Designing a minibinder for a Treponema helix-turn-helix domain protein

The surface the binder covers lies on helices near the C-terminal end of its target, a helix-turn-helix domain protein from Treponema. Leucines, isoleucine, valine, methionine and tyrosines sit there among lysines and acidic side chains.

The target sequence is: MAEVKENLFAGRVKKLMKENRFSQKELCEICGITEASFSRYMTQGSLPRTNVLANLANALHTTSDYLMGLETHYSYDQLEILLASSKDNLSLNQKKKLVDILMDEYKTAQSQ

The starting binder, 72 residues in four helices, is: SELEEEVEAEAAAEPNPDVAEAIRAIRAYRRQKGLFGYFTRREPREAVRFFRRLARKIAASNPELEEFLRRQ

Predicted starting complex, target first:
């Protein structure tokens, strides 16, 4: 049975890299770390220092708390889990409100 | 900041706590981008795809919501 807790960081970073379409090299360049250091964080289960963790969280559009294995309300994973658990219990008006907000963010993002 | 206040007011106005948390999560993309001051071209396109995909999931099997999305 694999020990998963110290690998939550690596699993979350790997998933967020795919979602954000970052290569390891690109992410390391953005975050100001060597690929050797990144590989060490991904394989040895130790967390980066606070400043590196914050840079990774910023680049991956999440929080340091999420990367540390803490639950957060602001990651794409948390949004999907929240909506999957709540969707069938929402009224039509609540669904319309969420669709309005999503389309507002869609239009804002499209206006890049 | 005004954006943070606006998001919290929007979320606080919602009595359903799951909807309030969804509002905070959806608006977090804008806040993270503005707060940290950088952005990549891939992220706008991924965000566009993600938000539209999620809106279609919520609207699925509801003709009124699907028509609303079609008008967007």
């Amino acid at each position: 049975m694999a020990e998963v807790k110290e690998n939550l960081f690596a699993g979350r970073v790997k998933k967020l890299m795919k979602e954000n379409r970052f290569s390891q090299k690109e992410l390391c360049e953005i975050c100001g770390i060597t690929e050797a250091s990144f590989s060490r964080y991904m394989t040895q289960g130790s967390l980066p220092r606070t400043n590196v963790l914050a840079n990774l969280a910023n680049a991956l559009h999440t929080t340091s708390d999420y990367l540390m294995g803490l639950e957060t309300h602001y990651s794409y994973d948390q949004l999907e889990i929240l909506l999957a658990s709540s969707k069938d219990n929402l009224s039509l008006n609540q669904k319309k409100k969420l669709v309005d907000i999503l389309m507002d963010e869609y239009k804002t993002a499209q206006s890049q | 900041s005004e954006l943070e206040e606006e998001v919290e007011a929007e979320a606080a106005a919602e009595p359903n706590p799951d909807v309030a948390e969804a509002i905070r999560a959806i608006r977090a993309y804008r806040r993270q981008k503005g707060l940290f001051g950088y952005f990549t071209r891939r992220e706008p396109r991924e965000a566009v795809r993600f938000f539209r995909r999620l809106a279609r999931k919520i609207a699925a099997s509801n003709p009124e919501l699907e028509e609303f999305l079609r008008r967007q």

All structures and outcomes here come from computation, and none from experiment. Each design is made from the best so far, the incumbent, and compared with it. Edits are always in the binder, and each contact names the binder's residue first and the target's second.

Does E64P/L65G leave the target bound more firmly than the incumbent does? No, less firmly, by prediction. In helix 4, Glu64 only grazed Leu92, but Leu65 packed against Leu92, Lys95 and Lys96. The variant has no reliable pose. Glycine removes that side chain, and both new residues tend to disrupt helices, so either could be responsible.

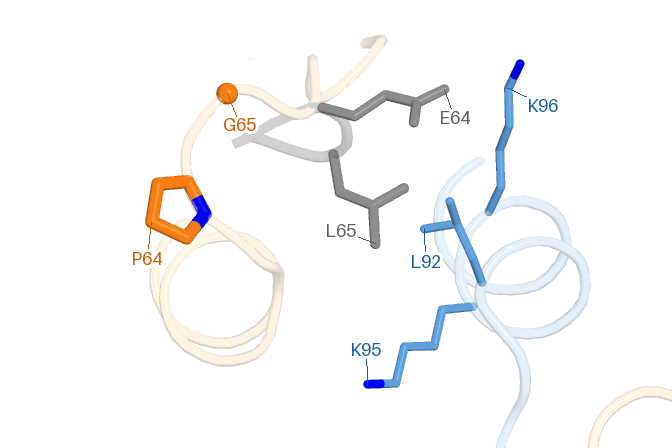
E64P/L65G laid onto the earlier pose, with old side chains gray, new ones orange and the target's Leu92, Lys95 and Lys96 blue. The close-ups each come from a single predicted structure, whose polar contacts are dashed; the text counts only contacts that most of the models share.

What does P44H/F68H do to complex formation? It is predicted to favor it, and this design becomes the incumbent. In helix 3, Pro44 brushed Ala109, whereas His44 rests against Gln112. In helix 4, Phe68 lay on Val99 and Asp100; His68 lies on Lys96 and hydrogen-bonds to Asp100. A polar ring plausibly suits this charged patch, though the edits share the credit.

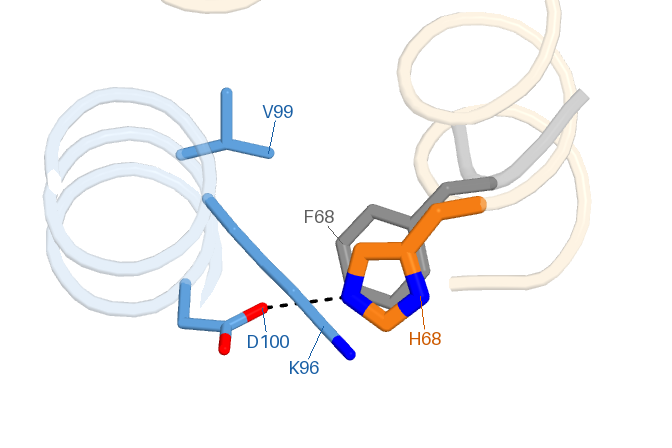
F68H near the target's Lys96, Val99 and Asp100, with the old binder laid onto the new pose.

How should R30M/A47F rank against the incumbent? Far below it in predicted binding. Arg30 in helix 2 formed a salt bridge with Glu105, which methionine cannot do. Ala47 in helix 3 hardly reached Tyr76, and phenylalanine adds considerable bulk there. With no dependable pose, lost charge pairing and crowding both remain possible causes.

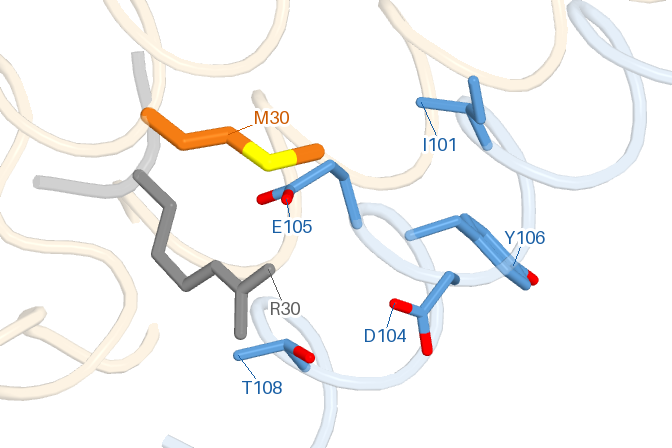
R30M laid onto the earlier pose, near the target's Asp104, Glu105 and Tyr106.

Is the binder worse after F36M/E46Q? Yes, it is predicted to bind worse. Phe36 in helix 2 contacted Leu47 and Met68, while Met36 meets Thr50 and Leu53. Position 46 in helix 3 goes from no stable contact to grazing His61. Binder Val19 also leaves Leu90, but these peripheral changes offer no clear explanation.

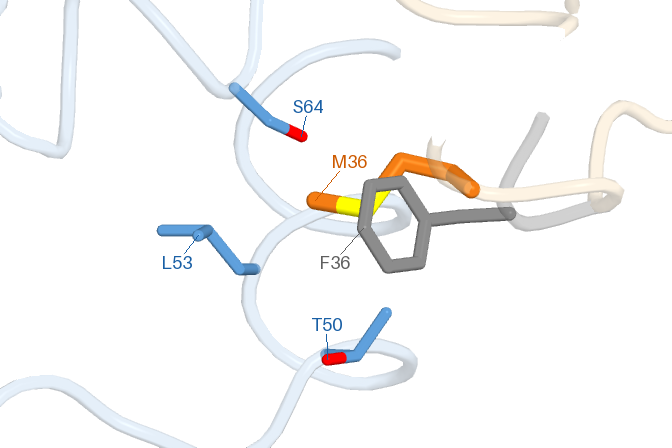
F36M near the target's Thr50, Leu53 and Ser64, with the old binder laid onto the new pose.

Would D18L/V48A hold the target more firmly? Yes, in the model, and both edits carry forward. Leu18 in helix 2 touches Leu82 and Ser86 as aspartate did, perhaps helping by removing a charge beside the target's leucine. Ala48 in helix 3 keeps valine's contacts with Tyr106 and Ala109 but gives up Gln110.

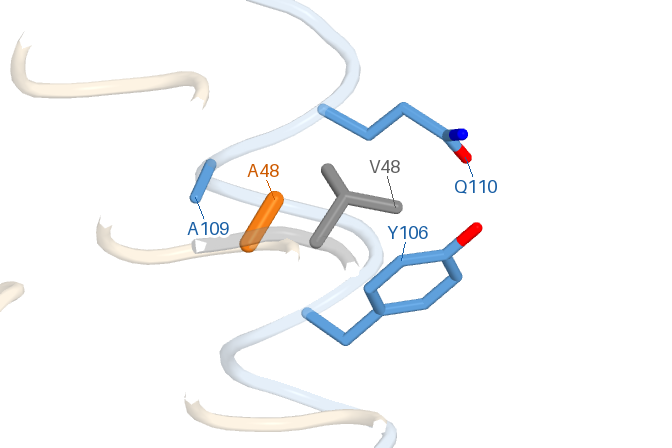
V48A beside the target's Tyr106, Ala109 and Gln110.

How does R52L/K57L, in helix 3, affect complex formation? The prediction is favorable, making this the incumbent. Arg52 leaned on Tyr106, and Leu52 reaches Met103 as well. Lys57 had a salt bridge with Glu80; Leu57 instead nestles against Leu83, Ala84 and Lys87. The added nonpolar packing apparently outweighs the lost charge pair.

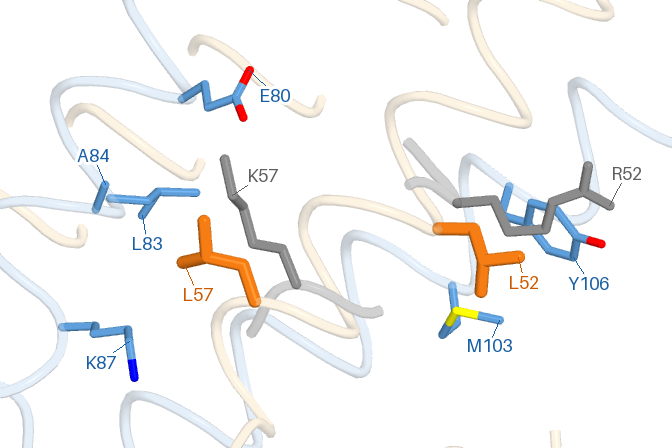
R52L/K57L with the target's Glu80, Leu83, Ala84, Lys87, Met103 and Tyr106.

Where does K33R/F50H rank? Level with the incumbent in predicted binding, so it is set aside. Lys33 in helix 2 rested on Gln112, while Arg33 only skims Thr108 and Gln112. In helix 3, His50 keeps phenylalanine's contact with Tyr76 but loses Leu79 and Glu80. Binder Ile58 gains Leu83, which may compensate.

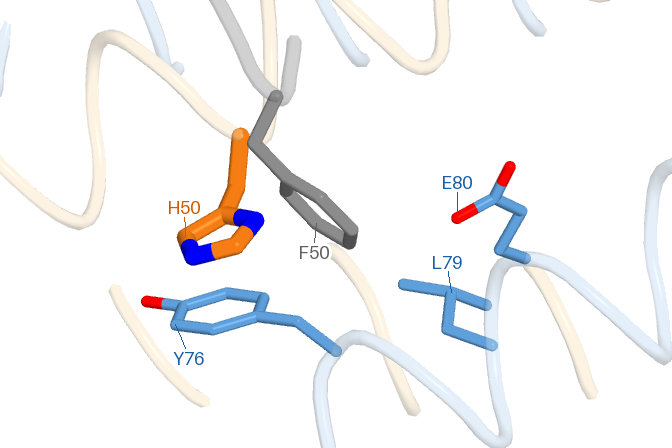
F50H beside the target's Tyr76, Leu79 and Glu80.

Does N16M/R53K make a worse binder? No, predicted binding is about the same, and the incumbent stays. Asn16, in a loop, grazed Leu90 and Gln94; Met16 packs against Leu90 and Leu98. In helix 3, Lys53 preserves arginine's salt bridge to Glu80. The pose moves and binder Glu14 loses its bridge to Lys97, possibly cancelling any gain.

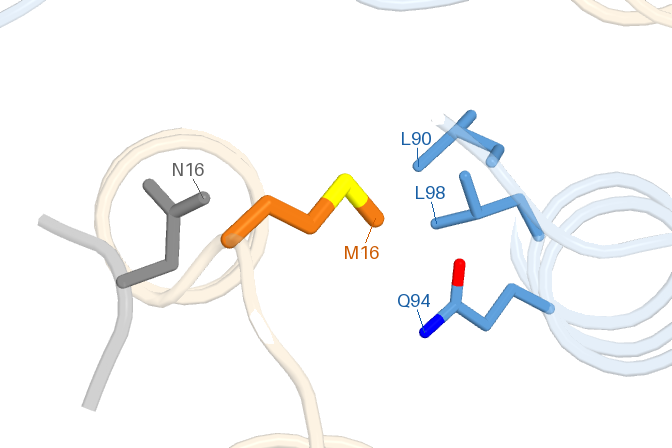
N16M with the target's Leu90, Gln94 and Leu98.

Is the target held more firmly after V19N/I23W, in helix 2? No, the predicted hold is far weaker. Val19 lay against Gln94, whereas Asn19 contacts Leu90 and hydrogen-bonds to the backbone of Asn89. Ile23 sat on Ile101, but Trp23 lands on Leu98. In the shifted pose, binder Ile26 also leaves Ile101 and Glu14 leaves Lys97. The large ring may be displacing the helix, though its effect is not isolated.

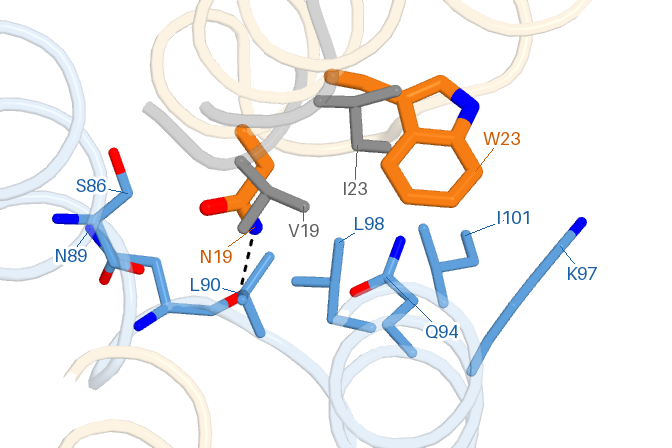
V19N/I23W near the target's Asn89, Leu90, Gln94, Leu98 and Ile101, with the old binder laid onto the new pose.

What should I58V/A60L do to complex formation? It is predicted to leave it essentially unaffected, and is not kept. In helix 3, the shorter Val58 retains Lys95 and Val99 but loses Leu98. In the following loop, Ala60 brushed Lys87, and Leu60 finds no lasting partner. Slight trimming at position 58 seems tolerable.

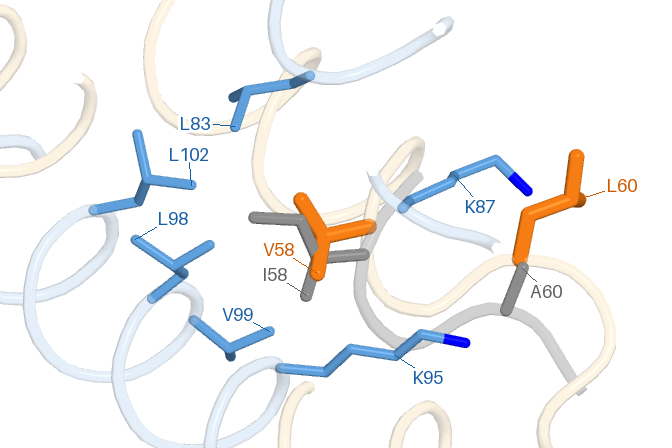
I58V/A60L near the target's Lys87, Lys95, Leu98 and Val99.

How does E14D/A48V rank? Below the incumbent in predicted binding. In its loop, Asp14 keeps glutamate's salt bridge to Lys97 and adds a hydrogen bond to Gln94. Restored Val48 regains Gln110, but binder Tyr29 loses Thr108 and Ala109, and Lys33 loses Gln112. Valine may push this end of the interface apart, although the aspartate could also matter.

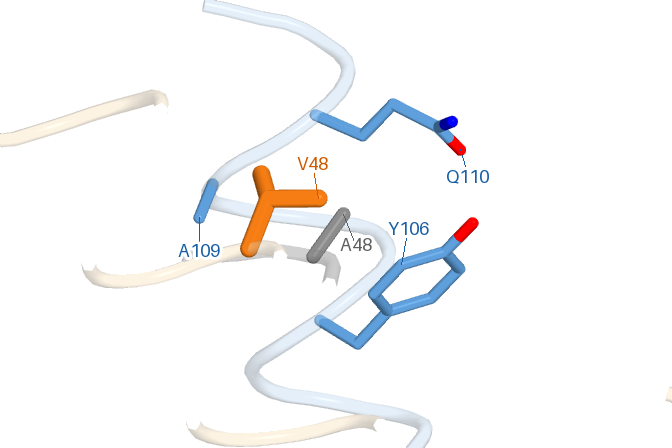
A48V beside the target's Tyr106, Ala109 and Gln110.

Is the binder worse with E10D/L65F? Yes, it is predicted to be far worse. Glu10 in helix 1 packed against Ile101; the shorter Asp10 instead makes a backbone hydrogen bond with Lys97, and binder Glu14 loses its bridge to that lysine. Phe65 keeps leucine's partners and adds Val99. The loss may come from disturbance around helix 1 or from a ring too bulky for its site.

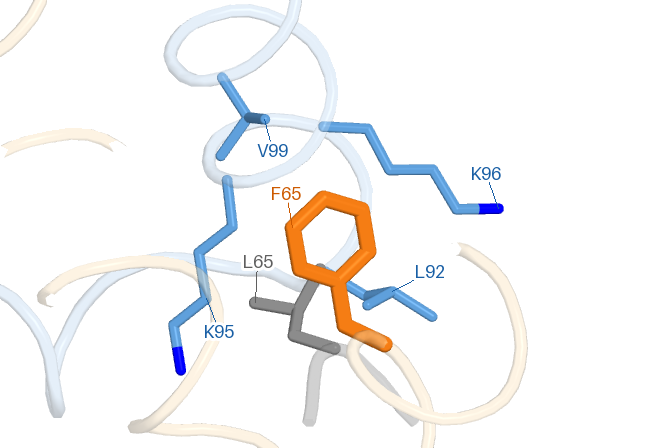
L65F against the target's Leu92, Lys95, Lys96 and Val99.

Does N16H/L35A give a firmer hold? No, a looser one is predicted. His16 loses asparagine's light touch on Leu90 and Gln94, and position 35 in helix 2 has no stable contact either way. Binder Glu14 parts from Lys97 and Val19 from Gln94, but N16M/R53K lost these too without a penalty, so they cannot be the whole explanation.

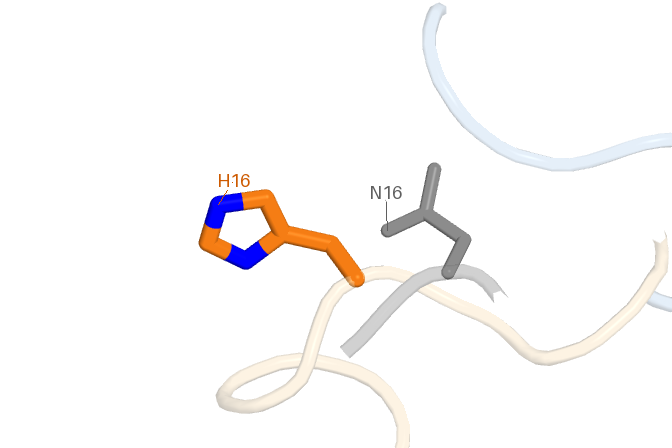
N16H, with the old binder laid onto the new pose and no target residue close enough to draw.

What is the effect of K33R/A47L/F50H/L52R on complex formation? It is predicted to be favored, and this becomes the incumbent. The pose shifts, with Arg33 leaving Gln112 to skim Tyr74, Ser75 and Tyr76. Leu47 packs against Ala109, which alanine only brushed. His50 keeps just Tyr76, and restored Arg52 keeps Tyr106 but not Met103. Binder Tyr29 now meets Tyr76, and Ala22 meets Leu98. Since K33R/F50H alone changed little, the gain seems to need A47L, L52R or both, perhaps through this reseating.

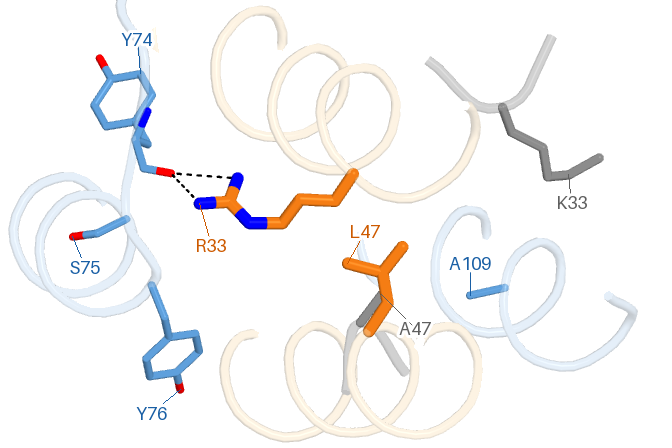
K33R and A47L near the target's Tyr74, Ser75, Tyr76 and Ala109, with the old binder laid onto the new pose.

Where should F36G/N62D be placed? Level with the incumbent in computed binding, so it is not adopted. Phe36 has no stable contact by now, and Gly36 merely grazes His61. In a loop, Asn62 brushed Leu92, while Asp62 forms a salt bridge with Lys95. Such an exposed bridge may be worth little, or glycine in a helix may offset it.

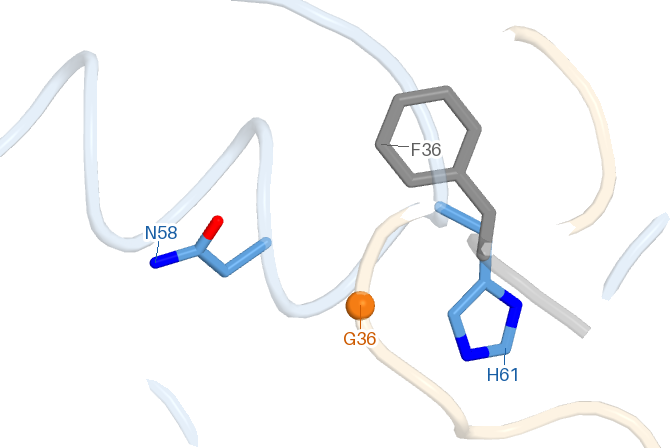
F36G near the target's Asn58 and His61, with the old binder laid onto the new pose.

Does R24K/L54K leave a worse binder? Yes, far worse by prediction. Position 24 in helix 2 has no stable contact before or after. Leu54 in helix 3 sat among Tyr76, Leu79, Glu80, Leu83 and Leu102. Lys54 bridges to Glu80 and hydrogen-bonds to the backbone of Tyr76, but loses Leu83, and the pose shifts as binder Phe51 leaves Leu102. Burying a charge among leucines is the likely cost.

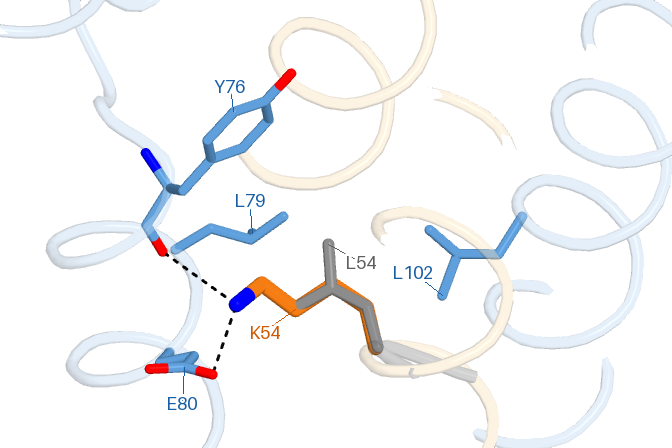
L54K near the target's Tyr76, Leu79, Glu80 and Leu102, with the old binder laid onto the new pose.

The best design overall carries D18L/K33R/P44H/A47L/V48A/F50H/K57L/F68H. It has a confidently modelled interface and is predicted to bind far better than the starting binder.

Its sequence is: SELEEEVEAEAAAEPNPLVAEAIRAIRAYRRQRGLFGYFTRREHRELARHFRRLARLIAASNPELEEHLRRQ

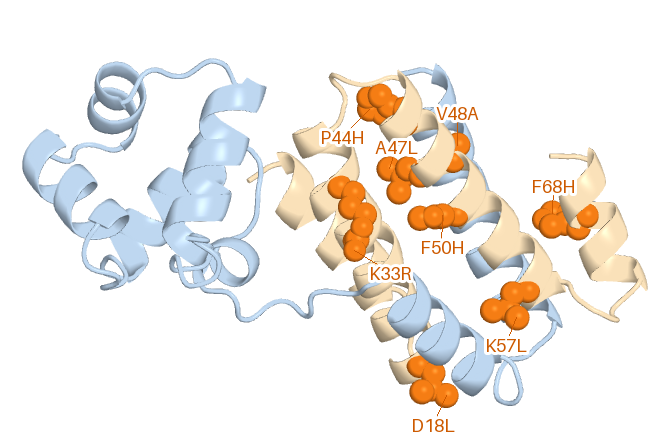
The final complex, with the target pale blue, the binder pale orange and side chains that differ from the start as orange spheres.

The predictions favor a nonpolar core, with binder Ile23, Ile26, Phe51, Leu54 and Ile58 covering the target's Leu79, Leu83, Val99, Ile101 and Leu102. Around it, they favor leucines at binder positions 18, 47, 57 and 65, and a small alanine at 48. At the rim, the favored design pairs binder Arg27 and Arg30 with the target's Glu105, Glu14 with Lys97, and His68 with Asp100.

Because edits came in groups, these preferences are inferences. The predictions argue against a charge at binder position 54, bulky rings at 23 or 65, helix breakers at 64 and 65, and giving up Arg30. They also suggest that a new salt bridge or hydrogen bond is a poor trade if it unsettles the core.